Side-chain replacements in a minibinder against a DUF4263 domain-containing protein

The binder covered a surface of strands and loops on a DUF4263 domain-containing protein from Flavobacteriales, where exposed aromatic and aliphatic side chains lay beside polar and basic ones. All structures and binding effects described here were inferred by computation, and none was observed experimentally.

Target sequence: MNRKKEIEKRHLTKFVSNEKLKLLVYGIEDSETPDFIVNLGEKIVSIEHTRLINPDLKKVEQHKDKIIKNAQKRFENKYSEELYVLLTFNNIILESGKSAEEKYTDEVFKLIEEIYLFNKEYKFRINSRRQKSKVSKLINYFSIDNTWNFANWQHFGAYRVEKMNMGWFGEVISNKEKNIKRYPKGFDENWLLLVSDFGTKASTHCYDRIDFSNIKTEFDKIYLYSYMADEIEIII

Starting binder, a helical protein of 78 residues: MNYEAVRSLLKKHFKDLSDDDIYFIISIAEQLVKNFPKDKLTEKNKEKLADQLQDLAEVFGLPVPKSVTLAVVREMAR

Predicted starting complex, target first:
Amino acid sequence: MNRKKEIEKRHLTKFVSNEKLKLLVYGIEDSETPDFIVNLGEKIVSIEHTRLINPDLKKVEQHKDKIIKNAQKRFENKYSEELYVLLTFNNIILESGKSAEEKYTDEVFKLIEEIYLFNKEYKFRINSRRQKSKVSKLINYFSIDNTWNFANWQHFGAYRVEKMNMGWFGEVISNKEKNIKRYPKGFDENWLLLVSDFGTKASTHCYDRIDFSNIKTEFDKIYLYSYMADEIEIII
Amino acid sequence: MNYEAVRSLLKKHFKDLSDDDIYFIISIAEQLVKNFPKDKLTEKNKEKLADQLQDLAEVFGLPVPKSVTLAVVREMAR
Repeated sequence: MNRKKEIEKRHLTKFVSNEKLKLLVYGIEDSETPDFIVNLGEKIVSIEHTRLINPDLKKVEQHKDKIIKNAQKRFENKYSEELYVLLTFNNIILESGKSAEEKYTDEVFKLIEEIYLFNKEYKFRINSRRQKSKVSKLINYFSIDNTWNFANWQHFGAYRVEKMNMGWFGEVISNKEKNIKRYPKGFDENWLLLVSDFGTKASTHCYDRIDFSNIKTEFDKIYLYSYMADEIEIII
Repeated sequence: MNYEAVRSLLKKHFKDLSDDDIYFIISIAEQLVKNFPKDKLTEKNKEKLADQLQDLAEVFGLPVPKSVTLAVVREMAR
């Protein structure tokens, strides 16, 4: 699957174009080890790419995404109406497994179905705050809208940005360092590109006022790149 | 998308808005715009997204005016 590599290449292309770096890029070569080889004219560098994703939070977000998509599939199998649905879950610990997934899917589906059937004779926009509709222990907020003329169902994670865990951050760097020993050839420099994204809780971190000066690494450069903000923090 | 442009918009309208509040609003807005079908991102639909951003921000204790959420959505949709 090339989807992951396409995302990484989009990150890299935007990163090297950032005016803070003032890079003259003569070529970018895709690879597995390293992820990219970049010709800067005076030097050829390896770039290892990784996203700063908390794997436990990512699993929770993926589980919620699957619940919503399953409910959408069930609705669209039963009805032809195209709904735009936004949903946030309460801050509770969701059970894992197929049985739990089916239970949560059923609860989401039944809520959306009930509201749809009650309102379907007209164009409607209903949310849980403005219509005093009942929420549940599972569901914190919903918005259901049949006026968009296309279907889109998604959950939103409501969260505050956590301060970066430096132990975990160090593990991310250390794990990518192991790749350098497997490079098929030497490069003038070895860079690490760490990408954050504000679009999910798992990939959003607060690093304000963090002192990075104590990081010891085999990488010659480590950049922290906030992709959506197009902001670069030079770690090393 | 330009994080500093959005940050500046938010700071202009809310002088004492914390960095946490700014990141929170940006996080919601990115989720709304990032997952929205690009071929449907009309000005009419940007206004609907701004309504939704306003609703979501209010749910989490941050009442943001429609003019601000619309500006944020437009900046993120660039």

Each candidate carried one or two replacements in the binder and was compared with the parent sequence, meaning the highest-ranked design at that point.

1. The candidate with p.Asp55Glu, in helix 3, ranked level with the parent sequence. Asp55 had hydrogen-bonded to target Asn127, whereas the longer glutamate formed a salt bridge with target Arg125 and a hydrogen bond with Tyr141. Exchanging one polar partner for others apparently brought no net benefit, and the aspartate was kept.

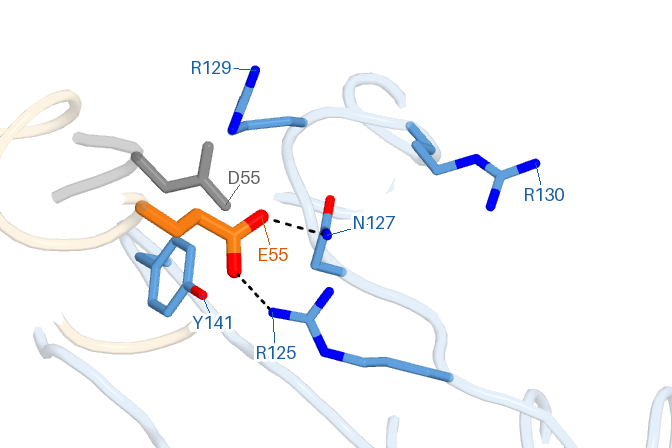
The p.Asp55Glu site with target Arg125, Asn127 and Tyr141, showing the old side chain in gray, the new one in orange and target residues in blue. Each close-up shows one of several predicted models, with close polar atoms joined by dashes; only those that persist from model to model count as bonds in the text.

2. With p.Leu56Glu, also in helix 3, predicted binding was essentially unchanged. Leucine had rested against target Tyr141 and Phe156; glutamate still touched Phe156 and hydrogen-bonded to Tyr141. That bond may have offset the loss of polar contacts made by binder Asp51, Asp55 and Glu58. The replacement was not retained.

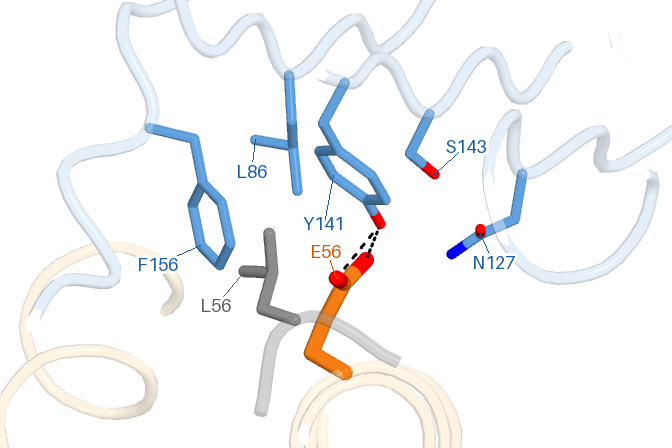
The p.Leu56Glu site with target Leu86, Tyr141 and Phe156.

3. Combining p.Met1Glu + p.Tyr23Arg left the ranking about the same. At the binder's N terminus, methionine had contacted target Met228, while glutamate only grazed target Lys14. In helix 2, arginine preserved the tyrosine's contact with target Phe198 and added a salt bridge to Glu231. The effects may have been small or may have cancelled, and neither replacement was kept.

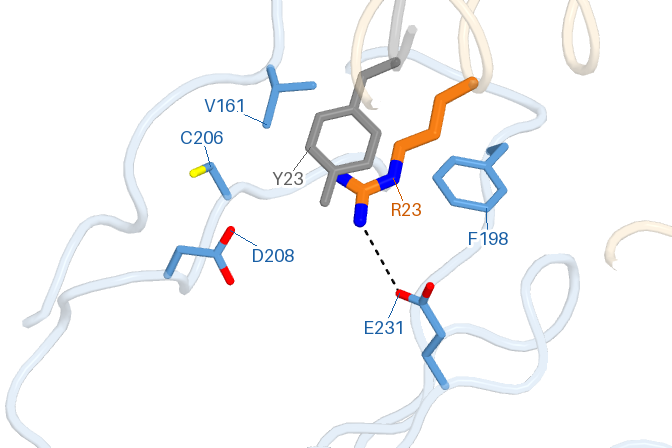
The p.Tyr23Arg site with target Phe198, Asp208 and Glu231.

4. The p.Asp51Glu candidate was predicted to bind more tightly. In helix 3, aspartate had paired with target Arg125 alone; glutamate kept that salt bridge and also lay against Arg130, pairing with it too. The extra methylene plausibly gave the carboxylate better access to this basic patch. Elsewhere, binder Gln31 gained hydrogen bonds to target Gln154 and the His155 backbone. This candidate became the parent sequence.

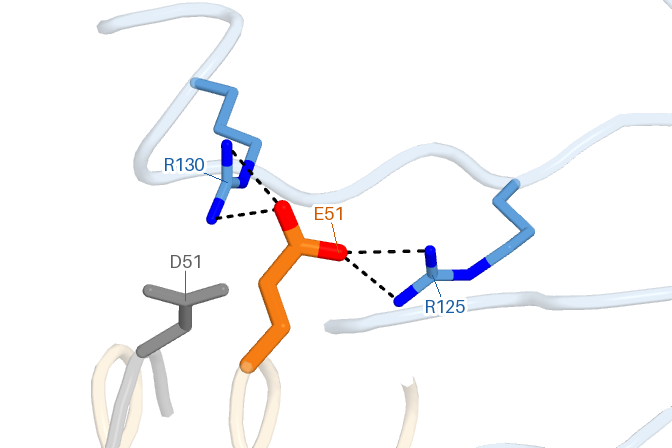
The p.Asp51Glu site with target Arg125 and Arg130.

5. The helix 2 pair p.Phe24His + p.Ser27Ala ranked higher than the parent sequence. Phe24 had lacked a stable target partner in the parent, and histidine only brushed target Tyr159. Ser27 had touched target Phe198, while alanine made no persistent contact. These contacts did not explain the gain. Alanine's helix preference or the removal of an underused hydrophobic ring could have contributed, but neither replacement was tested alone. Both were carried forward.

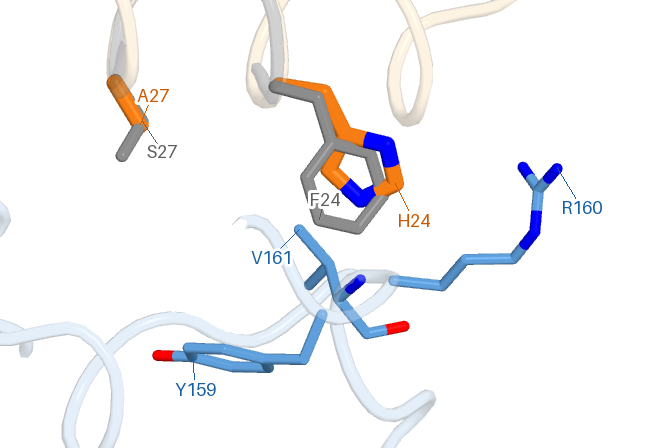
The p.Phe24His + p.Ser27Ala sites with target Tyr159, Arg160 and Val161, with the old binder superposed on the new pose.

6. Introducing p.Glu4Asp into helix 1 made no appreciable difference to the ranking. Glutamate had sat near the similarly charged target Glu231; the shorter aspartate avoided it and made only marginal contact with Met228. Any repulsion at this edge of the interface therefore seemed minor, and Glu4 remained.

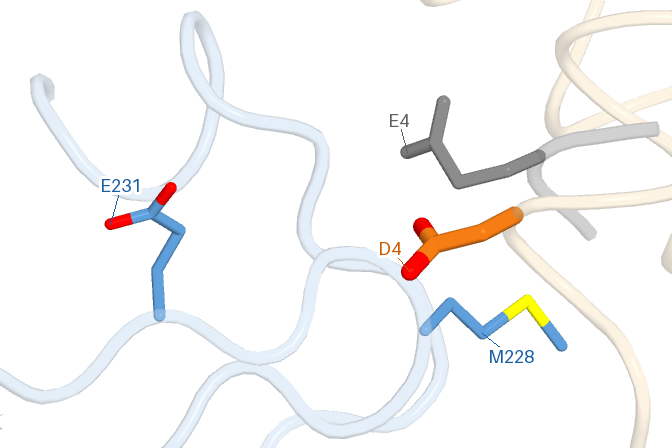
The p.Glu4Asp site with target Met228 and Glu231.

7. The p.Ile28Leu candidate was predicted to bind about as tightly as its parent. Both isomers lay against target Phe156 from helix 2, suggesting that the aromatic ring accommodated either branching pattern. Isoleucine was kept.

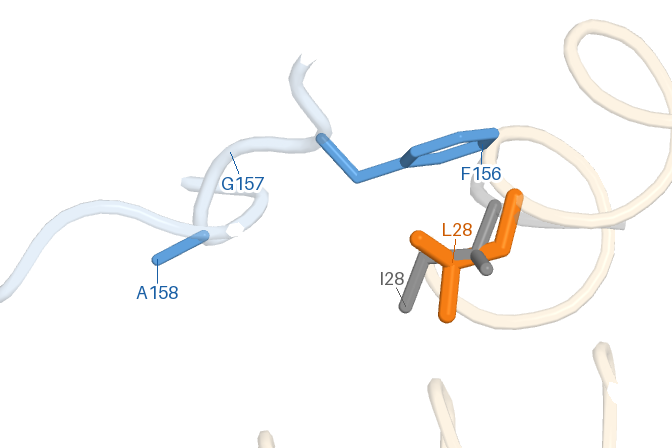
The p.Ile28Leu site with target Phe156, Gly157 and Ala158.

8. On the updated parent sequence, p.Asp55Glu again left the ranking unchanged. Here Asp55 formed salt bridges with target Arg129 and Arg130, besides contacting Asn127 and Tyr141. Glutamate kept the latter partners and added a hydrogen bond to Tyr141, but switched its charge pairing to Arg125. With several arginines in reach, either acid apparently found a partner, and aspartate stayed.

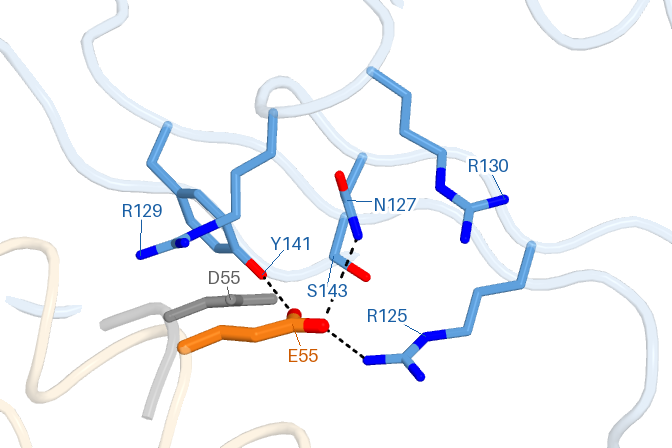
The p.Asp55Glu site with target Arg125, Asn127, Arg129, Arg130 and Tyr141.

9. The combination p.His24Ile + p.Leu56Thr was predicted to bind much more weakly. In helix 2, isoleucine lay against target Tyr159 and Arg160, where histidine had only skimmed Tyr159. In helix 3, threonine retained leucine's contact with target Phe156 but lost Tyr141, and binder Phe60 exchanged target Ala158 for Tyr159. A short, β-branched residue may have underfilled the space at 56, which the longer glutamate had occupied without penalty, although Ile24 could also have been responsible. Both were discarded.

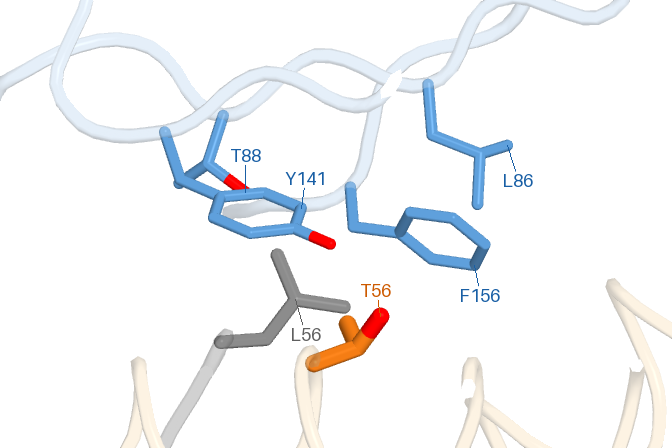
The p.Leu56Thr site with target Leu86, Thr88, Tyr141 and Phe156.

10. With p.Tyr23Asp, the candidate ranked alongside the parent sequence. Aspartate touched target Phe198 from helix 2, as tyrosine had. Together with the earlier arginine variant, this suggested little need for an aromatic ring or a particular charge here. Tyr23 was retained.

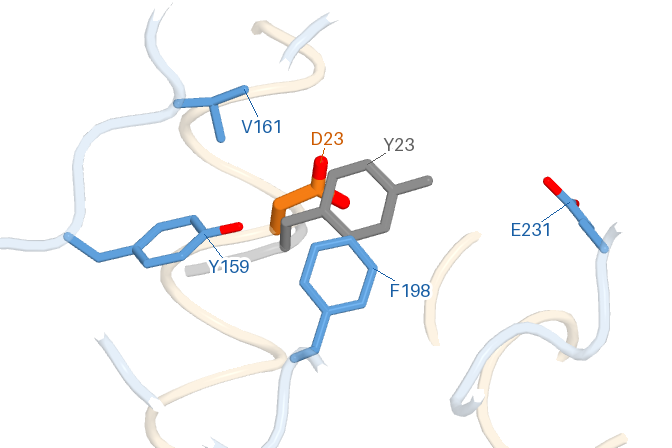
The p.Tyr23Asp site with target Tyr159, Phe198 and Glu231.

11. With p.Gln52Asp, the binder was predicted to bind more tightly. The helix 3 glutamine had contacted target Leu86 and Trp148. Aspartate gave up Trp148, stayed against Leu86 and formed a salt bridge with Arg125, which also gained a hydrogen bond to the backbone of binder Lys48. Additional negative charge beside this arginine probably outweighed the lost packing. The candidate became the parent sequence.

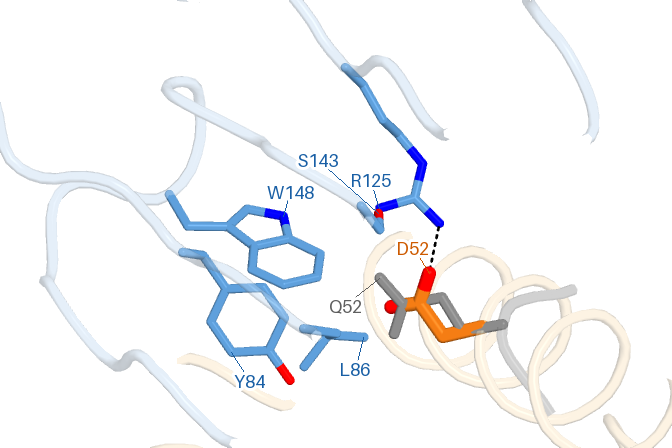
The p.Gln52Asp site with target Leu86, Arg125 and Trp148.

12. The pair p.Asp20His + p.Glu58Ala produced no clear change in rank. Position 20, in helix 2, traded a glancing contact with target His205 for equally faint ones with Arg160 and Phe198. In helix 3, alanine lost most of the glutamate's contact with target Arg129. Both positions appeared peripheral, though compensation could not be excluded, and neither replacement was adopted.

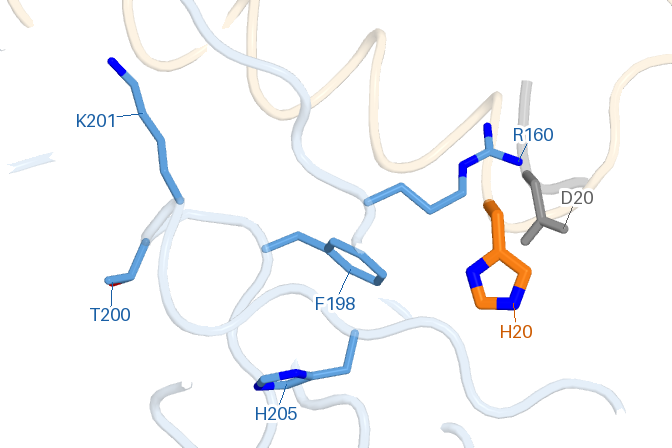
The p.Asp20His site with target Arg160, Phe198 and His205.

13. The p.Pro37Trp candidate ranked lower. Proline, in the loop between helices 2 and 3, had rested on target Phe150, but the much larger tryptophan found no lasting partner. Binder Gln31 also lost its hydrogen bonds to target Gln154 and the His155 backbone. Proline's rigid ring may have both fitted Phe150 and shaped the loop, helping to position the neighboring helix. Pro37 was kept.

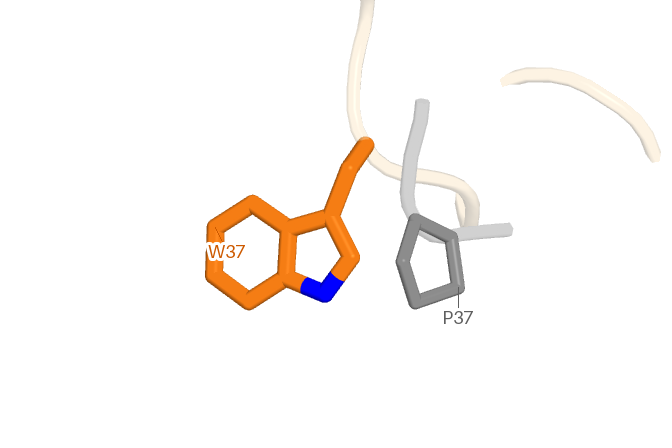
The p.Pro37Trp site, with the old binder superposed on the new pose and no target residue close enough to be drawn.

14. Predicted binding was about the same with p.Asp20Glu. The longer acid reached target Val161 from helix 2, whereas aspartate had only grazed His205. A valine offers no charge to pair with, so the new contact probably contributed little. The parent sequence was unchanged.

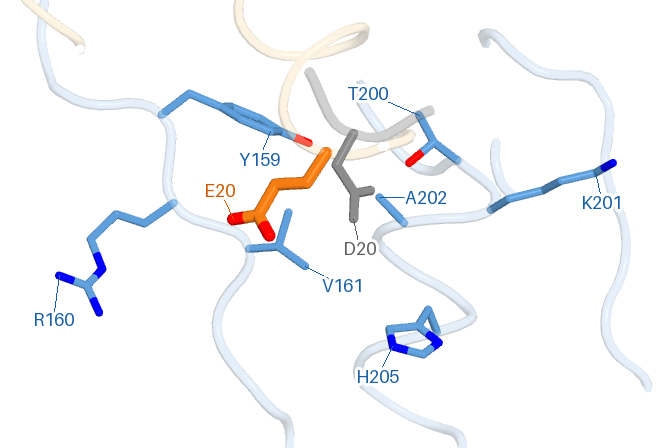
The p.Asp20Glu site with target Arg160, Val161 and His205.

15. The helix 3 combination p.Lys48His + p.Leu56Arg ranked far lower. Histidine preserved lysine's contacts with target Arg125 and Trp148, but exchanged a backbone hydrogen bond to the former for a hydrogen bond to the latter. Arginine stayed against target Phe156, left Tyr141 and reached Thr88 and Ala158, while binder Phe60 lost Phe156 and Gly157. A long, positively charged side chain may have crowded Phe60 out of place, although the effect of His48 was not separated. Neither replacement was kept.

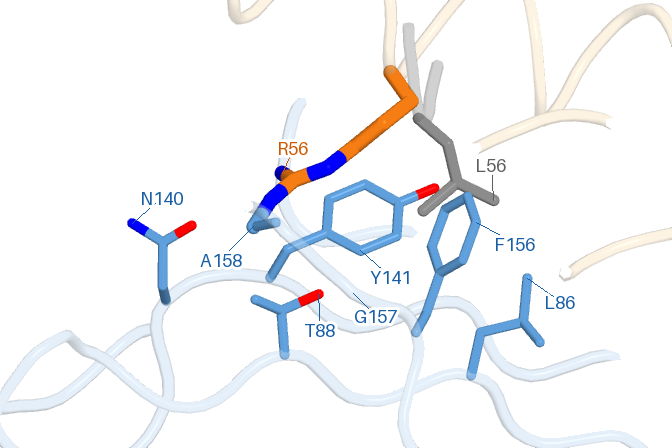
The p.Leu56Arg site with target Thr88, Tyr141, Phe156 and Ala158.

16. For p.Met1Val + p.Gln31Phe, much weaker binding was predicted. Terminal Met1 had only brushed target Met228, and valine had no regular partner. In helix 2, phenylalanine lay against target Leu86, Gln154 and Phe156, but could not reproduce glutamine's hydrogen bonds to Gln154 and the His155 backbone. Binder Leu32 also lost contact with Leu86. Covering polar groups without bonding to them was a plausible cause, though the replacements were only tested together. Both were dropped.

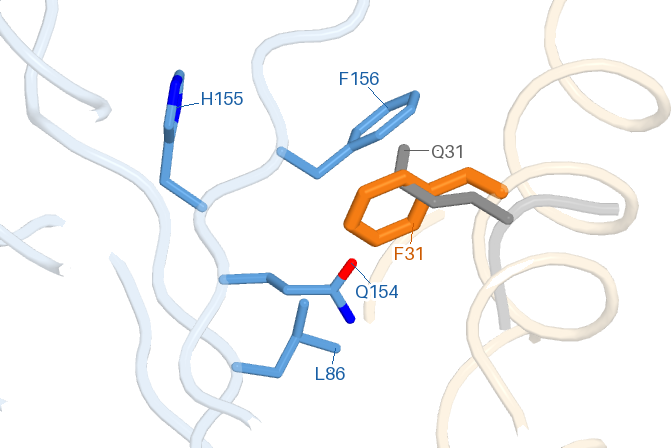
The p.Gln31Phe site with target Leu86, Gln154, His155 and Phe156.

17. The p.Lys48Gln candidate ranked on a par with its parent. Like lysine, glutamine lay along target Arg125 and Trp148 from helix 3, although the backbone hydrogen bond to Arg125 disappeared. The side chain's aliphatic portion seemed to matter more than its charge. Lys48 remained.

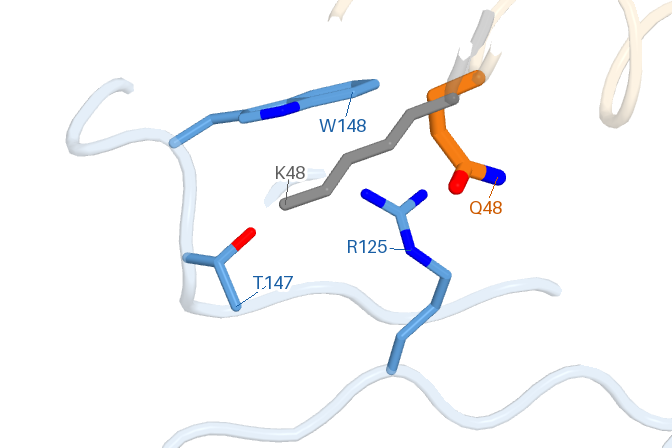
The p.Lys48Gln site with target Arg125, Thr147 and Trp148.

18. With p.Lys48Arg, the ranking was much as before. Arginine preserved lysine's contacts and added a salt bridge to target Asp145 and a hydrogen bond to Thr147. It also brought positive charge close to target Arg125, which may have cancelled these gains. The replacement was not adopted.

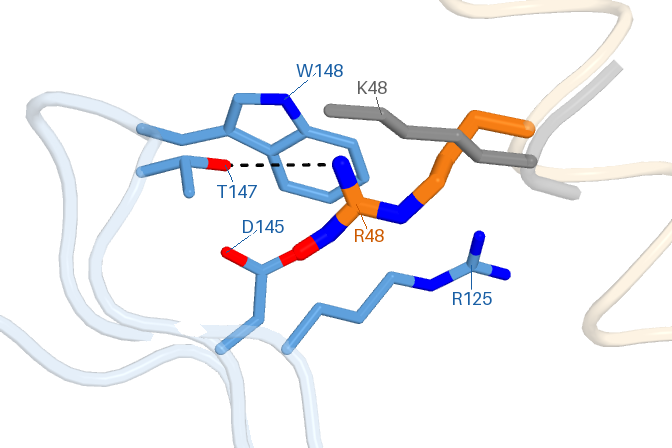
The p.Lys48Arg site with target Arg125, Asp145, Thr147 and Trp148.

Candidate 11 was the best design overall. It carried p.Phe24His + p.Ser27Ala + p.Asp51Glu + p.Gln52Asp, ranked far higher than the starting binder and had a confidently predicted interface.

Final sequence: MNYEAVRSLLKKHFKDLSDDDIYHIIAIAEQLVKNFPKDKLTEKNKEKLAEDLQDLAEVFGLPVPKSVTLAVVREMAR

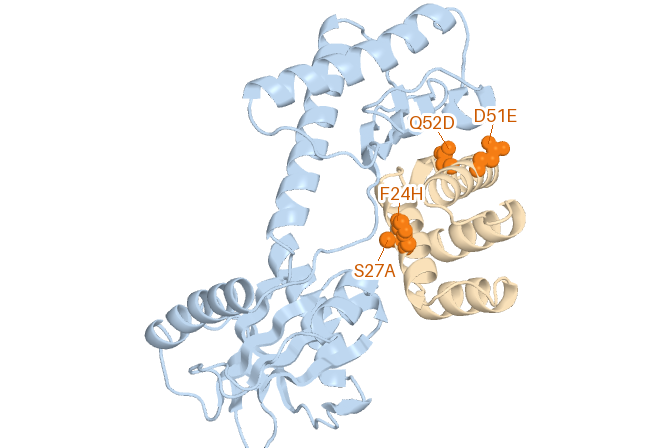
The final complex, with the target in pale blue, the binder in pale orange and side chains differing from the start as orange spheres.

Overall, the predictions favored acidic binder residues facing the target's Arg125, Arg129 and Arg130. Glutamate at 51 and aspartate at 52 each raised the ranking, and both paired with Arg125 in the final model, while either acid served at 55. His24 and Ala27, favored as a pair, finally lay against target Tyr159.

The modelled hydrophobic center placed binder Ile28, Leu32, Leu56, Val59 and Phe60 over target Leu86, Thr88, Tyr141 and Phe156. Beside it, binder Phe36, Pro37 and Leu49 covered the patch formed by target Tyr84, Trp148 and Phe150. Binder Gln31 and Asn35 supplied amides for hydrogen bonding to target Gln154, with Gln31 also reaching the His155 backbone. Positions 4, 20, 23 and 48 tolerated the single replacements tried, and extra contacts there brought no predicted advantage.

The predictions favored keeping proline at 37 and avoiding tryptophan there. With less certainty, because each came with a second replacement, they also favored avoiding phenylalanine at 31 and threonine or arginine at 56.